# Designing a nanobody against an acidic, largely helical surface

The site on the glycine cleavage system H protein of Coxiella burnetii mixes carboxylates with leucines and small or polar residues. Covering nonpolar surface is generally favorable, but stripping water from charged groups is costly, and a binder must balance the two.

Target sequence: MAEFPAELYYSKNHEWMRKESDETFTVGITDHAQEQLGDLVFVELPETNIHVDAGDEVAVVESVKTAADVYSPLSGKVIEINNALENEPATVNRDPYGDGWLYRITIDDEKELNDLLDADGYQTLIEAES

Starting nanobody: EVQLVESGGGLVQPGRSLTLSCAASGFTVSGKHMGWYRQAPGKQRELVAAIVGVVPVYADSVKGRFTISRDNAKNSIYLQMNSLRPEDTALYYCARRWLDDNGEPPFVWGQGTQVTVSS

Numbering is sequential along each chain, with no antibody scheme. All structures and changes in binding are computed, and none is confirmed by measurement. Each design mutates the best nanobody so far, called the incumbent.

## Design 1

How does P to E at position 56 change binding?

Prediction: It leaves binding about as it is.

Neither version of this CDR2 residue yields a reliably placed nanobody, so there are no contacts to compare. The starting design remains the incumbent.

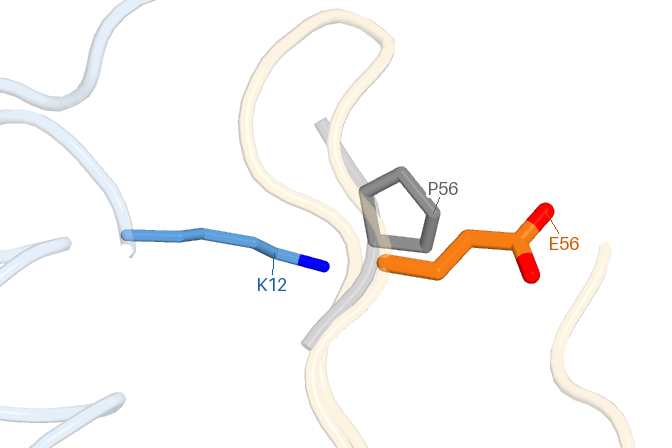
P to E at position 56, with the old side chain gray, the new one orange and target K12 blue. In every panel, a dashed line is a polar contact in that particular model; the text goes by what most predictions agree on, which may be fewer bonds.

## Design 2

Is the variant with V to R at position 54 and V to I at positions 55 and 57 a poorer binder than the incumbent?

Prediction: No, it is a far better binder.

A well-defined complex appears. In CDR2, R54 lies against target N114 and forms a salt bridge with target D115. Binder I55 covers target D115, L116 and L117, while binder I57 meets target T124 and L125.

Arginine complements the acid, and the slightly larger isoleucines plausibly bury more leucine surface, though their separate contributions are unknown. All three mutations are carried forward.

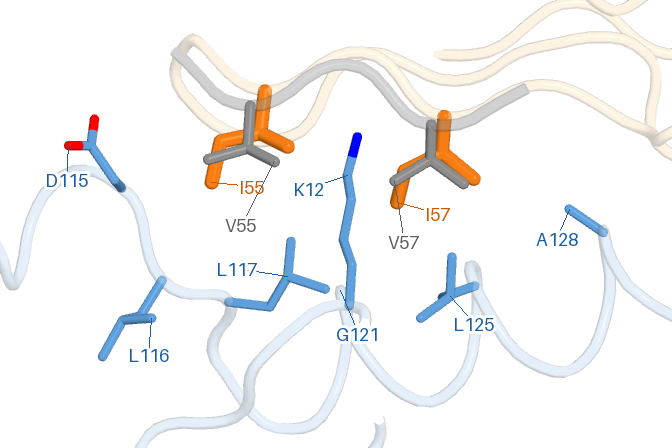
V to I at positions 55 and 57, with target residues including D115, L116, L117 and L125.

## Design 3

Is H to N at position 33, with F to Y at position 107, deleterious to binding?

Prediction: No, it is slightly advantageous.

In CDR1, H33 rests against target D120 and hydrogen-bonds to it. Asparagine gives up that packing but bonds to both target D120 and T124. In CDR3, F107 has no lasting contact, whereas tyrosine hydrogen-bonds to target E127. Either new bond could explain the small gain, and both mutations are kept.

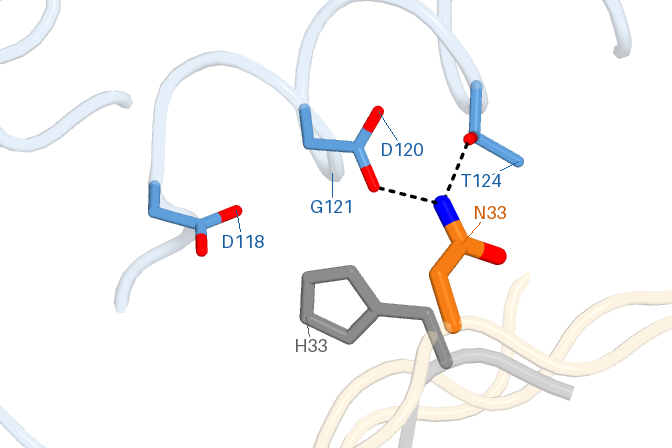
H to N at position 33, with target D118, D120, G121 and T124.

## Design 4

How does A to L at position 50 change binding?

Prediction: It erodes binding severely.

A50 in CDR2 only grazes target T124. With leucine, the complex can no longer be modelled with confidence, perhaps because there is little room here for a larger side chain. Alanine stays.

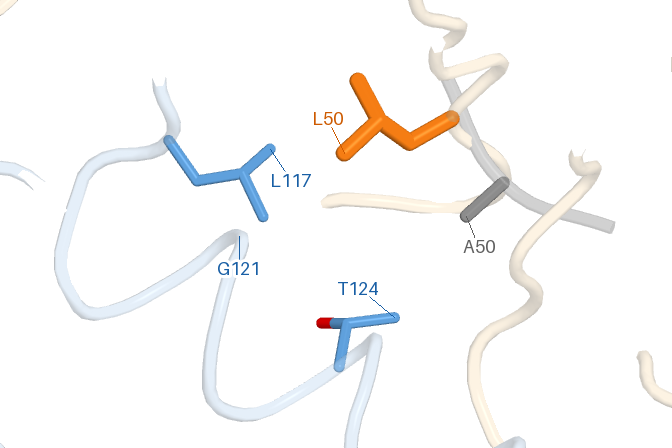
A to L at position 50, with target L117, G121 and T124.

## Design 5

Do K to L at position 32 and V to P at position 52 make a poorer binder than the incumbent?

Prediction: Yes, a far poorer one.

CDR1 position 32 has no stable target contact before or after, and CDR2 position 52 sits against target G121 either way. Binder R54 gains a hydrogen bond to the backbone of target N114, and binder I57 reaches target L117. However, binder I55 loses target L116, and binder Y107 loses its bond to target E127. This mixed exchange does not explain so large a drop. The incumbent stands.

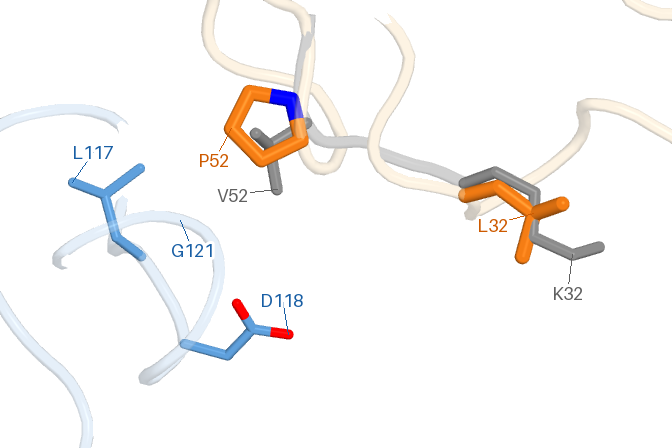
V to P at position 52 and K to L at position 32, with target L117, D118 and G121.

## Design 6

Is V to P at position 52, with N to S at position 102, deleterious to binding?

Prediction: Yes, strongly deleterious.

In the incumbent, V52 touches target G121, while N102 in CDR3 has no persistent partner. The variant has no dependable placement, so contacts cannot show whether one mutation or the pairing is responsible. The pair is discarded.

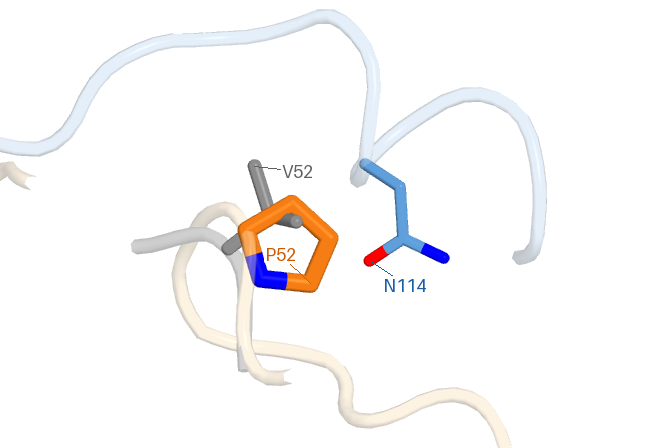
V to P at position 52, with the old binder overlaid on the new pose and target N114 drawn.

## Design 7

How do I to W at position 57, Y to V at position 58 and R to Y at position 97 change binding?

Prediction: They erode it sharply.

Beforehand, binder I57 lies against target T124 and L125, and binder Y58 brushes target A128. R97 in CDR3 forms salt bridges with target D120 and E127 and a hydrogen bond with target T124. Afterwards, no convincing complex emerges. Losing the positive charge is a plausible cause, as is tryptophan's bulk, but neither is isolated. The incumbent is unchanged.

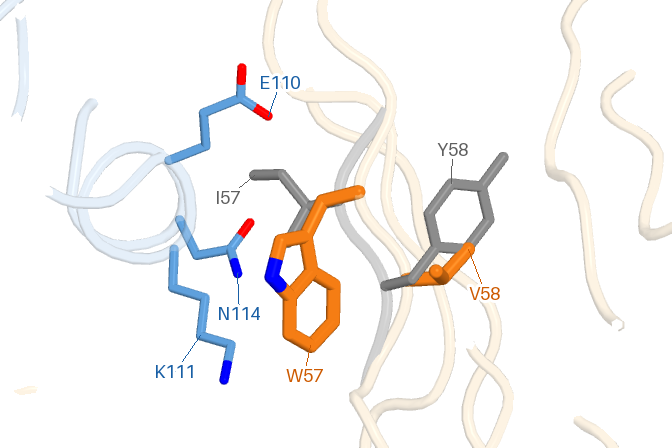
I to W at position 57 and Y to V at position 58, with the old binder overlaid on the new pose and target E110, K111 and N114 drawn.

## Design 8

Is the variant with I to F at position 55, Y to F at position 58 and R to Y at position 97 a poorer binder than the incumbent?

Prediction: Yes, a much poorer binder.

The mutations replace the isoleucine covering target D115 to L117, remove a hydroxyl from the residue beside target A128, and eliminate the arginine paired with two target acids. The nanobody's placement becomes uncertain. The mutation shared with design 7 casts suspicion on losing R97, although either phenylalanine may also fit badly. None is kept.

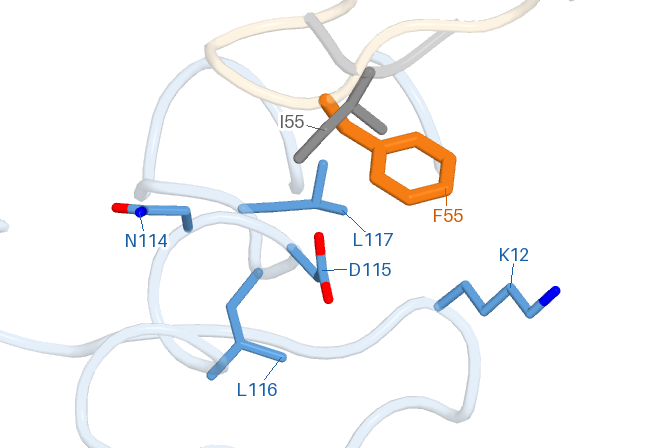
I to F at position 55, with target K12 and N114 to L117.

## Design 9

Is V to P at position 52, with P to V at position 106, deleterious to binding?

Prediction: No, it is advantageous.

Binder position 52 still rests on target G121, and CDR3 position 106 has no lasting contact in either form. Elsewhere, framework L47 gains contact with target T124, and L99 in CDR3 with target A119. Exchanging prolines may reshape the loops to allow this packing.

Binder I55 and Y107 lose the same contacts as in design 5, so those losses seem not to decide the outcome. The effect of P52 cannot be separated from that of its companion. Both mutations are carried forward.

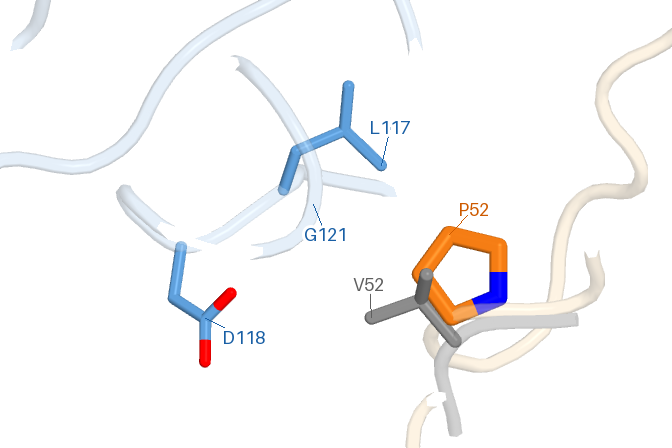
V to P at position 52, with target L117, D118 and G121.

## Design 10

What does A to D at position 59 do to binding?

Prediction: It leaves binding essentially unchanged.

Either residue at this CDR2 position only skims target A128, suggesting a peripheral spot that tolerates charge. Binder L47 loses contact with target T124 and E127 at little apparent cost. The incumbent keeps alanine.

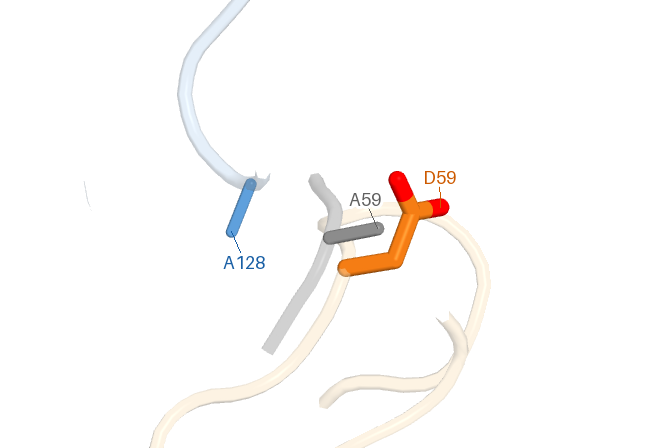
A to D at position 59, with target A128.

## Design 11

Do I to W at position 57 and R to W at position 97 make a poorer binder than the incumbent?

Prediction: Yes, poorer by a wide margin.

In the incumbent, I57 touches target L125, while R97 lies against target D120, pairs with its charge and hydrogen-bonds to target Q123 and T124. With two tryptophans, no reliable arrangement is found. An indole cannot replace a salt bridge, and either ring may crowd the interface. Both mutations are dropped.

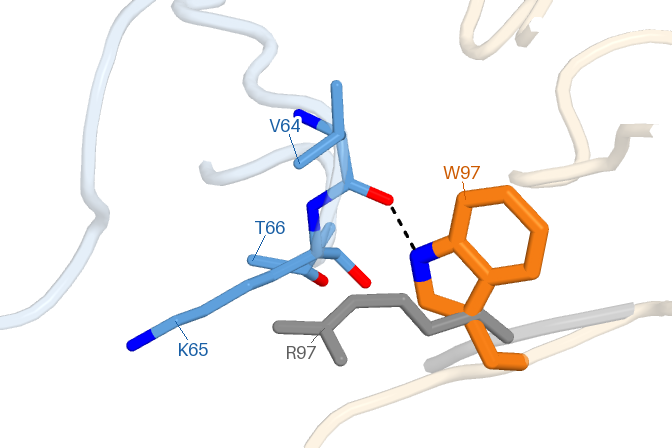
R to W at position 97, with the old binder overlaid on the new pose and target V64, K65 and T66 drawn.

## Design 12

Is R to S at position 54 deleterious to binding?

Prediction: No, it is roughly neutral.

Arginine's packing against target N114 and salt bridge with target D115 give way to a hydrogen bond from serine to the target N114 backbone. Binder L47 also loses target T124. The salt bridge appears replaceable, possibly because the new bond compensates. The incumbent retains R54.

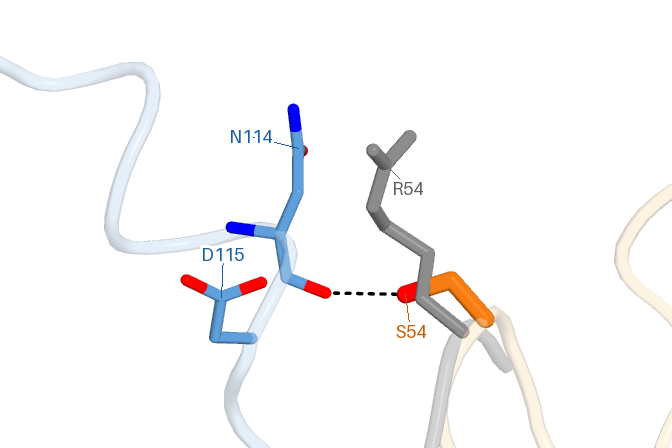
R to S at position 54, with target N114 and D115.

## Design 13

How does P to E at position 56 change binding in the present incumbent?

Prediction: It boosts binding.

Binder P56 has no stable contact, whereas E56 hydrogen-bonds through its backbone to target K12. Binder P52 also gains target L117, while binder L47 loses target T124. No new salt bridge appears, so the benefit may come from a freer backbone more than from charge.

The same mutation is neutral in design 1, suggesting that it needs an established interface. This time it is kept.

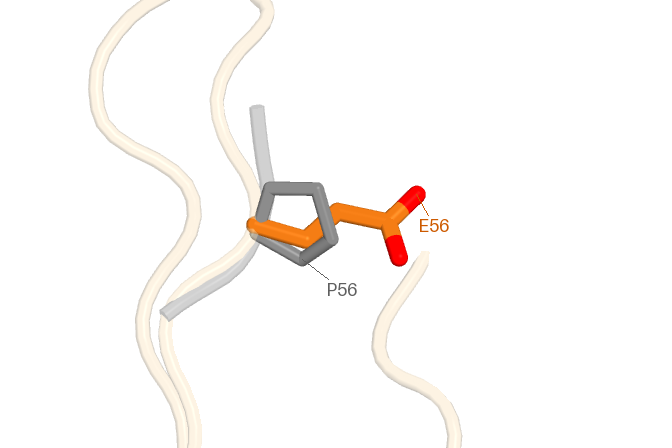
P to E at position 56, with no target residue near enough to be drawn.

## Design 14

Is the variant with N to S at position 33, A to N at position 59 and P to N at position 105 a poorer binder than the incumbent?

Prediction: Yes, a far poorer binder.

Binder N33 sits against target D120 and hydrogen-bonds to it and to target T124. Binder A59 and P105 only lightly touch target A128 and Q123, respectively. The variant has no trustworthy pose. Serine may be too short to preserve both bonds, though the other mutations, including the loss of a CDR3 proline, could contribute. None is adopted.

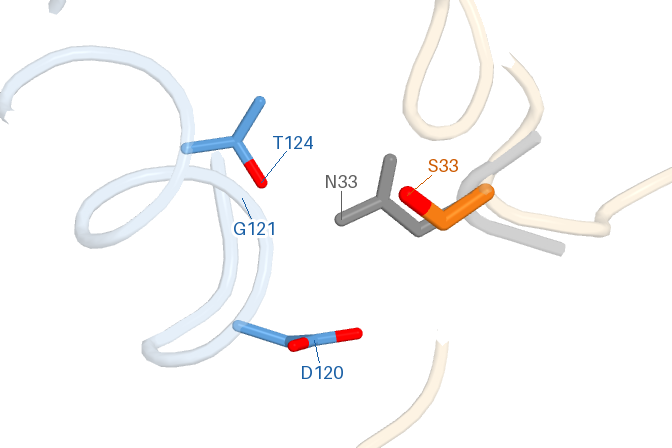
N to S at position 33, with target D120, G121 and T124.

## What this target wants from a binder

Design 13 is the overall best, with a confidently modelled interface and far better predicted binding than the start. It combines the mutations of designs 2, 3, 9 and 13.

Final nanobody: EVQLVESGGGLVQPGRSLTLSCAASGFTVSGKNMGWYRQAPGKQRELVAAIPGRIEIYADSVKGRFTISRDNAKNSIYLQMNSLRPEDTALYYCARRWLDDNGEPVYVWGQGTQVTVSS

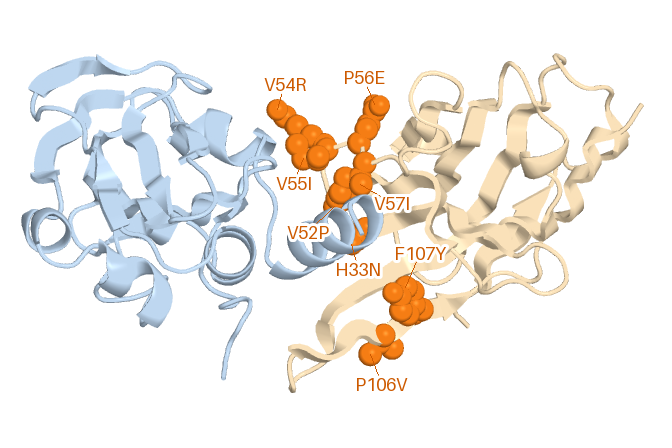
The final complex, with the target pale blue, the binder pale orange and side chains that differ from the start as orange spheres.

The predictions favor polar partners for target D120. Binder R97 supplies a salt bridge to it and hydrogen bonds to its backbone and to target Q123, while binder N33 links target D120 and T124.

They also favor aliphatic side chains around that center: binder I55 against target K12, D115 and L117, binder I57 against target T124 and L125, binder L99 against target A119 and D120, and binder L47 against target E127 and A128. Binder P52, favored only alongside V106, covers target L117 and G121. Binder E56 adds a backbone bond to target K12. Binder position 54 accepts arginine or serine, and position 59 alanine or aspartate.

The predictions disfavor leucine at binder position 50. They also disfavor the combinations that put aromatic rings at binder positions 55, 57 or 97, shorten N33, or pair P52 with L32 or S102, although no single mutation in those sets can be assigned the blame.